The target is shikimate dehydrogenase from Enterobacterales, possibly a single domain of the enzyme: MNELSIVSGKLQLLSIIGDPIAQVSAPLMINAAILEKQIPDTLMVPLHINSVGLQTAVNGLKCIQNFRGAIITMPHKQHALSLIDSASESAMAIGGCNVIRRNAQGQLHGDMLDGEGFVSSLLKRGFDVTGKRVYLAGTGGAGSAIAYAMAAKQVGELIGTVANSRW

The starting design is a 65-residue minibinder: HLRYTPRFLRRILRIFRLVGVDDHERALATAKPVRDGDGRLFVVFQSGDKIIIIKAPEEDVEVLN

Backbone model:
Amino acid sequence: MNELSIVSGKLQLLSIIGDPIAQVSAPLMINAAILEKQIPDTLMVPLHINSVGLQTAVNGLKCIQNFRGAIITMPHKQHALSLIDSASESAMAIGGCNVIRRNAQGQLHGDMLDGEGFVSSLLKRGFDVTGKRVYLAGTGGAGSAIAYAMAAKQVGELIGTVANSRW
Amino acid sequence: HLRYTPRFLRRILRIFRLVGVDDHERALATAKPVRDGDGRLFVVFQSGDKIIIIKAPEEDVEVLN
């Protein structure tokens, strides 16, 4: 059941790019939202691309004229930044990107929205970080994006603990 | 409502002591799970003006009901 029977040549393609890829939930969630909002001729598909193939795949996406954009997930967020044509200030400062979009000229623009999404999720659960003393423990590779978003929200104090995090 | 392995609960309480949480039971009761864009699990607590965000291994936290 069975959206495969409604895919036509009018398709505007979205993707999520990572390695591994089978575990991602974004295609289910995004395609459900596309259907609910009645956005025509649009589908998100997963693309399983390893690190060796990433540059070739990204260069190909610039040529795919019905490709509109992608989510970039592990392990490609840092490497993808070096392969695209432009990036937001946050992506440049953090050193990675988790979303790209293709403009009409085939150029790829990147952004890093993981940290903002995390802060938004905190607010939805009743945690407003503005003016608070925020302690962040064990963040690993995610810590830079979270720290950047916290600084943008003017937390009163941000304190990282020992955990491979680069503040 | 969350259940933790003993080792993760000890880590939470150690962090609470380090950051100066006064009422550990009250802070523990504020716990909410939050995931980042990659699906990594965090547990978030609040004690007054302190917000404590701890990355949690999947095997150390169970969401109950």

The site centers on a target strand running from R133 to T139. The binder's fourth strand pairs with it, using D49, I51, I53 and K55 to make backbone hydrogen bonds. Beside it, the target's F118, L122, F127 and L136 form a hydrophobic patch, and its K77 and D114 present charges to a binder loop. In what follows, residues numbered up to 65 are the binder's, and higher ones are the target's.

All structures and effects come from computation, not from experiment. Each mutant is built on and compared with the reference, the best design so far.

We begin with V44A+K50M. In the binder's third strand, V44 rests on the target's L122 and F127. In the fourth, K50 lies against Y135, close to the like charge of R133. With both mutations in place, the binder is predicted to match the reference, which stays. A44 keeps only F127, while M50 leaves Y135 for R133. Relief from repulsion may offset the lost packing.

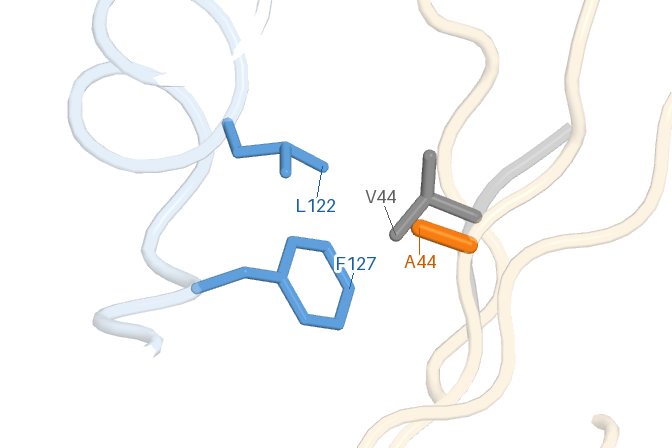
V44A beside the target's L122 and F127, with the old side chain gray, the new one orange and target residues blue. In every panel, a dashed line is a polar contact in that particular model; the text goes by what most predictions agree on, which may be fewer bonds.

In K32L+D38E, the second-strand K32 lies on the target's R125 and F127. The loop residue D38 hydrogen-bonds to T73 and forms a salt bridge with K77, near the negative D114. The pair weakens predicted binding and is dropped. Both new residues keep the old partners, but the binder's V34 loses L122 and its K55 loses G138. Neither mutation can be blamed alone.

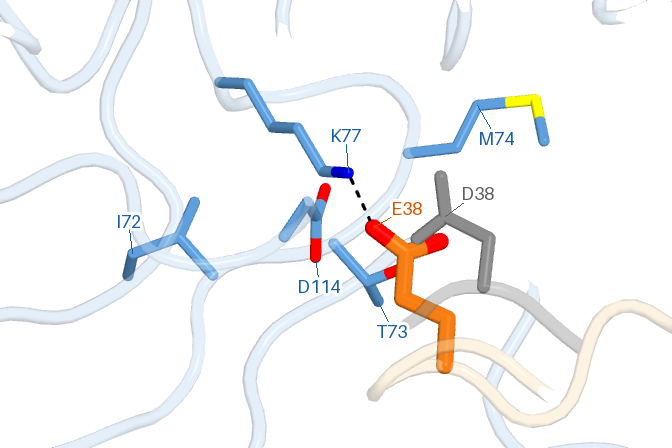
D38E with the target's T73, M74, K77 and D114.

I51M changes a fourth-strand residue whose side chain meets the target's F127, V129 and K132. After this mutation, the binder is predicted to bind more loosely. M51 preserves the backbone pairing but trades K132 for V134, and D38 loses its bond to T73. Rigid, β-branched isoleucine probably suits this strand better than flexible methionine.

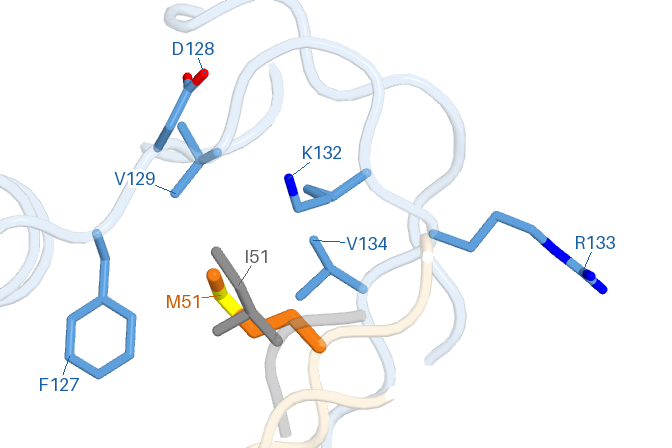
I51M among the target's F127, V129, K132 and V134.

D49N removes a charge from the loop before the fourth strand, where D49 touches the target's R133 and pairs with its backbone. The mutant is predicted to perform about as well as the reference and is not kept. N49 retains the backbone pairing and leans toward K132, suggesting that the charge matters little here.

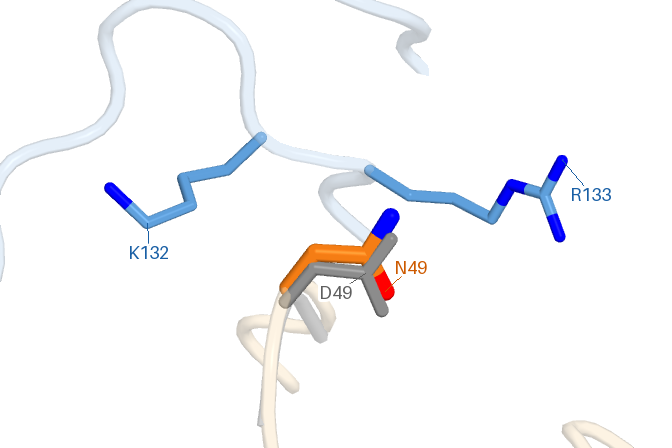
D49N next to the target's K132 and R133.

F42W enlarges a third-strand aromatic that sits against the target's F118 and T139. It strengthens predicted binding, and the mutant becomes the reference. W42 keeps F118 and reaches L136, G138, G143 and I146. The two glycines, lacking side chains, plausibly leave a hollow that the larger ring fills. The binder's D36 also settles on F118 and A142, and K55 gains a hydrogen bond to the T139 backbone, although D38 lets go of T73.

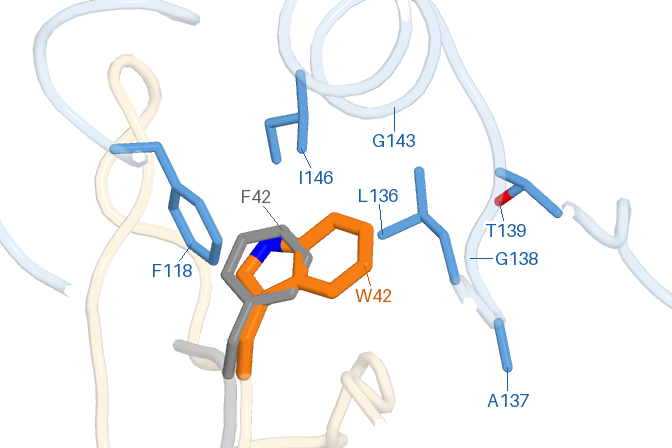
F42W with the target's F118, L136, G138, G143 and I146.

In T30L+I52W, the helical T30 only grazes the target's F127, while the fourth-strand I52 rests on Y135. After these mutations, binding is expected to be looser. L30 and W52 find no new partners, and the binder's K32 and I51 lose R125 and F127, respectively. The added bulk seems to disturb neighboring contacts, though either mutation could be responsible.

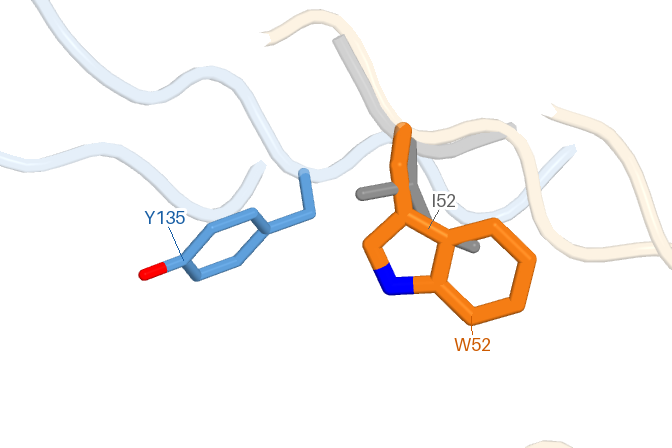
I52W against the target's Y135.

D38H returns to the loop, where D38 now touches the target's M74 and retains its salt bridge to K77. With histidine in place, the binder is predicted to fall far below the reference. H38 hydrogen-bonds to K77 and D114, but the salt bridge disappears and the binder's D36 loses F118 and A142. A bulkier, mostly neutral ring is probably a poor substitute for a compact carboxylate.

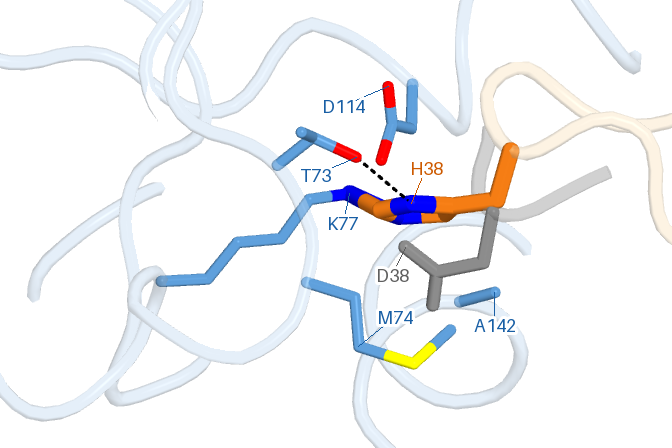
D38H near the target's M74, K77 and D114.

V34Y alters a second-strand residue that contacts the target's F118. It greatly weakens predicted binding. Y34 spreads across F118, S121, L122, R125 and F127, yet the binder's K32, D36 and I51 each lose a partner. The ring may wedge the surfaces apart, so touching more residues need not mean fitting better.

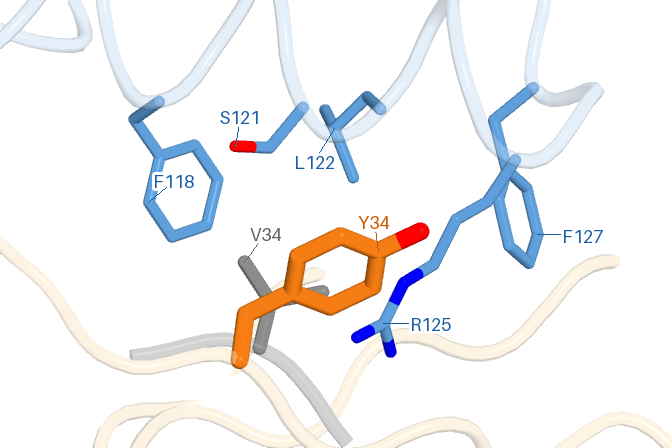
V34Y with the target's F118, S121, L122, R125 and F127.

Consider I53Y. In the fourth strand, I53 pairs with the backbone of the target's Y135 and A137 and points its side chain at F118 and L136. After the mutation, the binder is predicted to bind far more loosely. The complex can no longer be modelled with confidence, so there are no new contacts to interpret. Presumably tyrosine is too large and polar for this hydrophobic space.

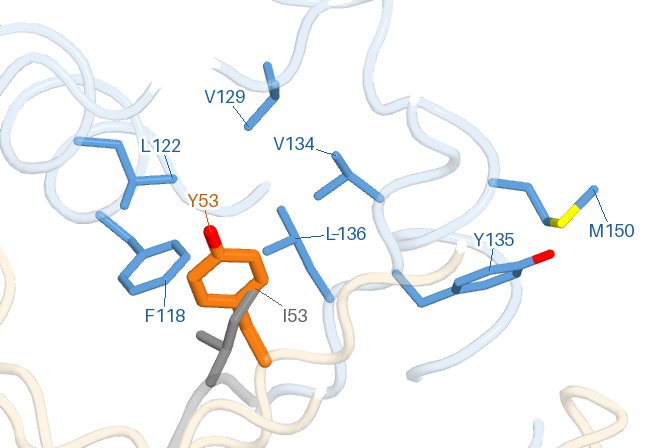
I53Y with the target's F118, V134, Y135 and L136.

D38E on its own lengthens the acidic side chain that touches the target's M74 and pairs with K77. The mutant is predicted to underperform the reference. E38 keeps M74 but loses the salt bridge. Since the charge is unchanged, the extra methylene probably puts the carboxylate in a less useful place.

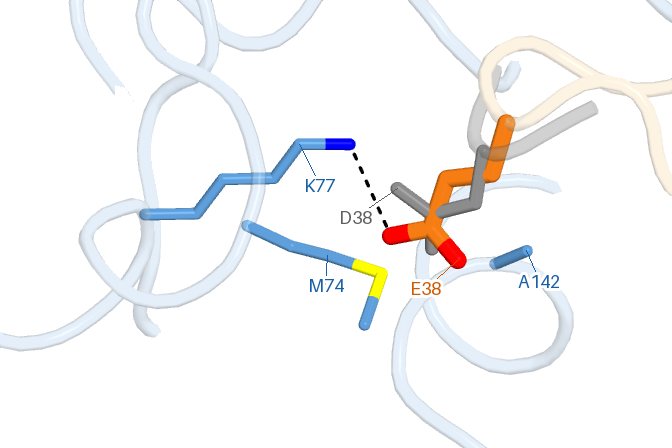
D38E near the target's M74, K77 and A142.

In I15L+I51F, the first-helix I15 has marginal contact with the target's A137, and I51 sits among F127, V129 and K132. The pair weakens predicted binding severely. L15 remains marginal, F51 exchanges K132 for D128, and the binder's K32, D36 and Q46 all lose contacts. A poor fit at 51 would agree with the methionine result, but this mutant does not isolate it.

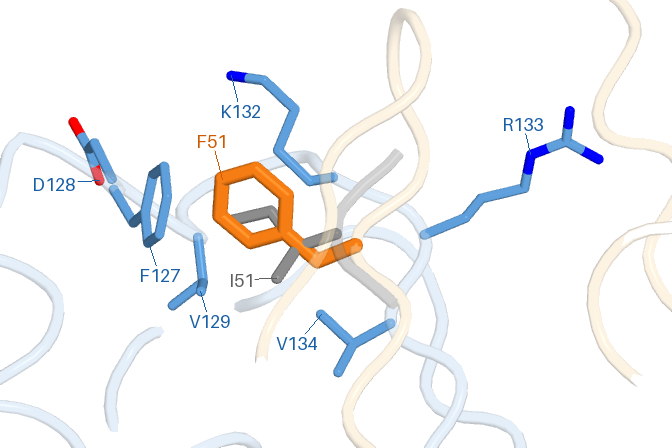
I51F with the target's F127, D128, V129 and K132.

K50I replaces the fourth-strand lysine that sits near the target's positively charged R133. After this mutation, the binder is predicted to bind tighter, and it becomes the reference, now carrying F42W+K50I. I50 lies against R133, while the binder's L18 gains Y135 and I53 gains V134. Removing the repulsion probably helps, as may a side chain that favors strands. The earlier K50M also removed the charge, but V44A may have masked any benefit.

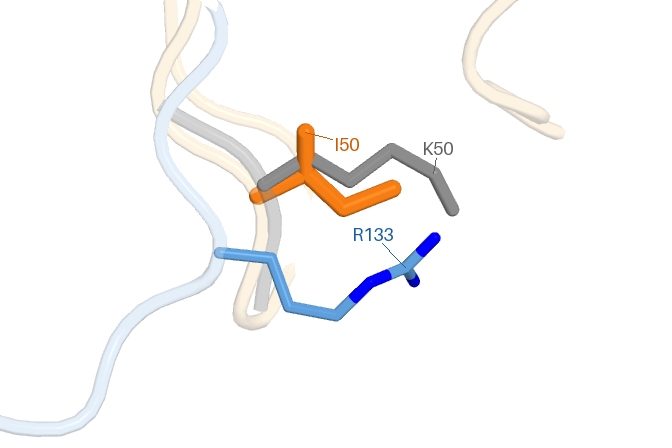
K50I beside the target's R133.

In D36S+I50W, the second-strand D36 rests on the target's F118 and A142, and I50 on R133. With both mutations, the binder is predicted to underperform the reference. W50 extends to V134, Y135 and I159, but S36 makes only faint contact, and D38 loses M74 and its salt bridge to K77. The loosened loop may outweigh whatever tryptophan adds, though the two effects cannot be separated.

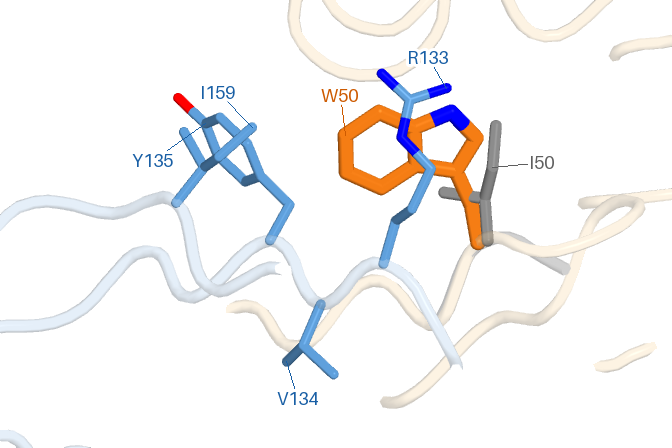
I50W with the target's R133, V134, Y135 and I159.

D38E is now tested in the reference containing I50, where D38 still engages the target's M74 and K77. It again weakens predicted binding. E38 merely brushes M74, K77 and W167 and forms no salt bridge, supporting the idea that length matters here as well as charge.

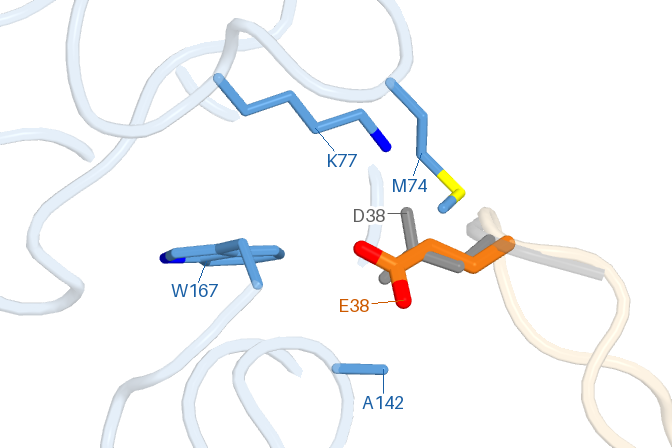
D38E with the target's M74, K77 and W167.

V34Y is also repeated in this background, with V34 still against the target's F118. After the mutation, binding is expected to be much looser. Y34 covers the same broad patch as before, while the binder's D36 loses F118, I52 loses Y135 and I53 loses V134. Crowding at 34 appears to unsettle even the fourth strand.

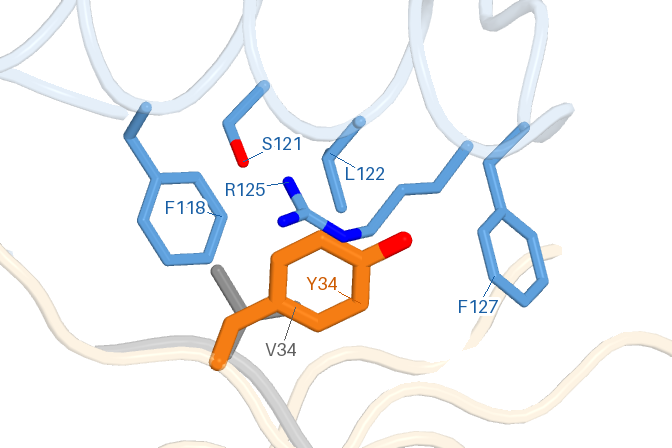
V34Y among the target's F118, S121, L122, R125 and F127.

I53V shortens the side chain that now meets the target's F118, V134 and L136. With valine in place, the binder is predicted to roughly match the reference, which stays. V53 gives up V134 but keeps F118, L136 and the backbone pairing. This position seems to tolerate a slightly smaller branched residue much better than a large aromatic one.

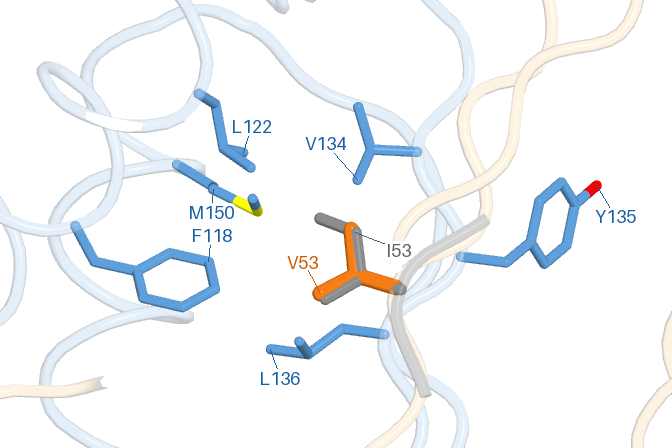
I53V with the target's F118, V134 and L136.

P33W changes a second-strand residue whose backbone hydrogen-bonds to the target's R125. It leaves predicted binding essentially unchanged and is not kept. W33 makes the same bond and adds no contacts of its own, although the neighboring V34 gains S121 and L122. The side chain probably points away from the interface.

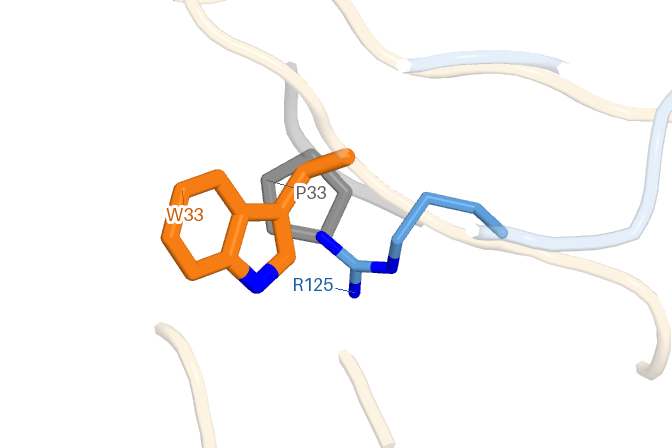
P33W near the target's R125.

In L18K+P33E, the first-helix L18 touches the target's Y135, and P33 makes its backbone bond to R125. After these mutations, the binder is predicted to bind tighter, and both enter the reference. K18 and E33 keep the same partners, so the contacts do not explain the gain. Glutamate might complement the charge of R125, but no salt bridge appears, and neither mutation can take the credit alone.

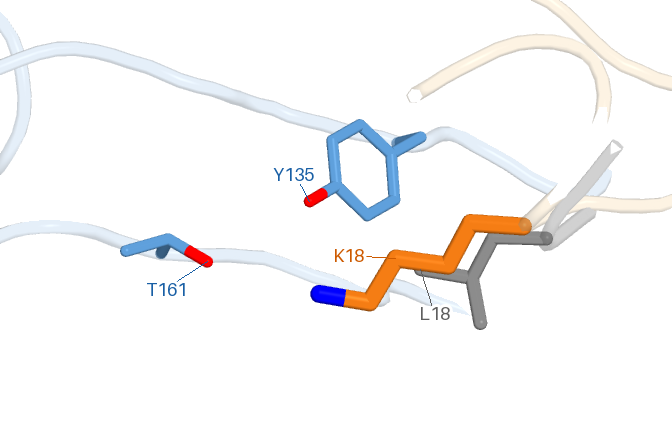
L18K beside the target's Y135 and T161.

In V19I+W42F, the first-helix V19 rests on the target's Y135, and W42 occupies the space bounded by F118, L136, G138, G143 and I146. The mutant is predicted to fall far short of the reference. I19 still touches Y135, but F42 loses L136 and both glycines. The binder's K18 and D36 also lose their contacts, and a new salt bridge from E33 to R125 does not compensate. Given the earlier F42W result, the smaller ring probably explains much of the decline, though V19I may contribute.

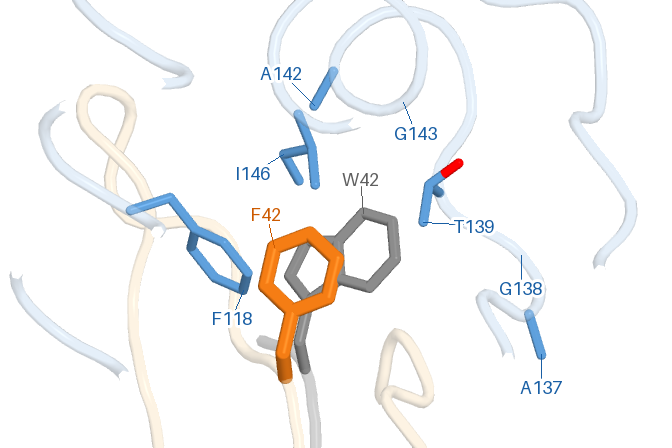
W42F with the target's F118, G138, T139, G143 and I146.

The best design carries L18K+P33E+F42W+K50I. It has a confidently modelled interface and is predicted to bind far better than the starting design: HLRYTPRFLRRILRIFRKVGVDDHERALATAKEVRDGDGRLWVVFQSGDIIIIIKAPEEDVEVLN

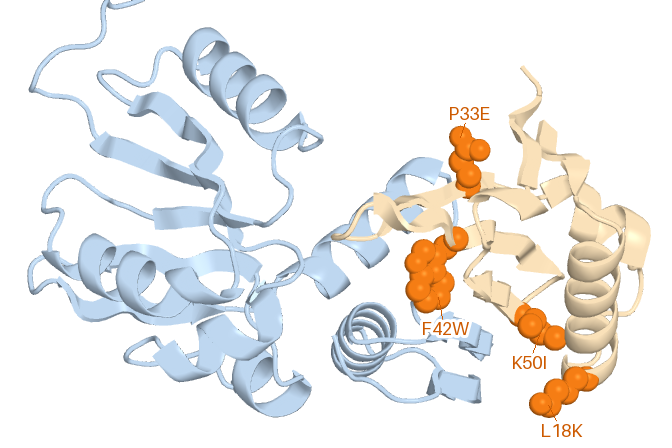
The whole final complex, with the target pale blue, the binder pale orange and the side chains that differ from the start as orange spheres.

For this target, the predictions favor a binder strand paired with the backbone of R133, Y135 and A137, carrying branched aliphatic side chains: isoleucine at 51, and isoleucine or valine at 53. They favor tryptophan at binder position 42, reaching between the target's F118, L136 and I146 toward G138 and G143, and an uncharged isoleucine at 50 beside R133. Position 34 does best with the small valine against F118, and position 38 with a short aspartate facing K77. Lysine at 18 and glutamate at 33 are favored as a pair.

The predictions argue against tyrosine at 34 or 53, methionine and probably phenylalanine at 51, glutamate or histidine at 38, and a positive charge next to the target's R133. Extra bulk appears to pay where the target leaves room, as at 42, while elsewhere it often costs the contacts around it.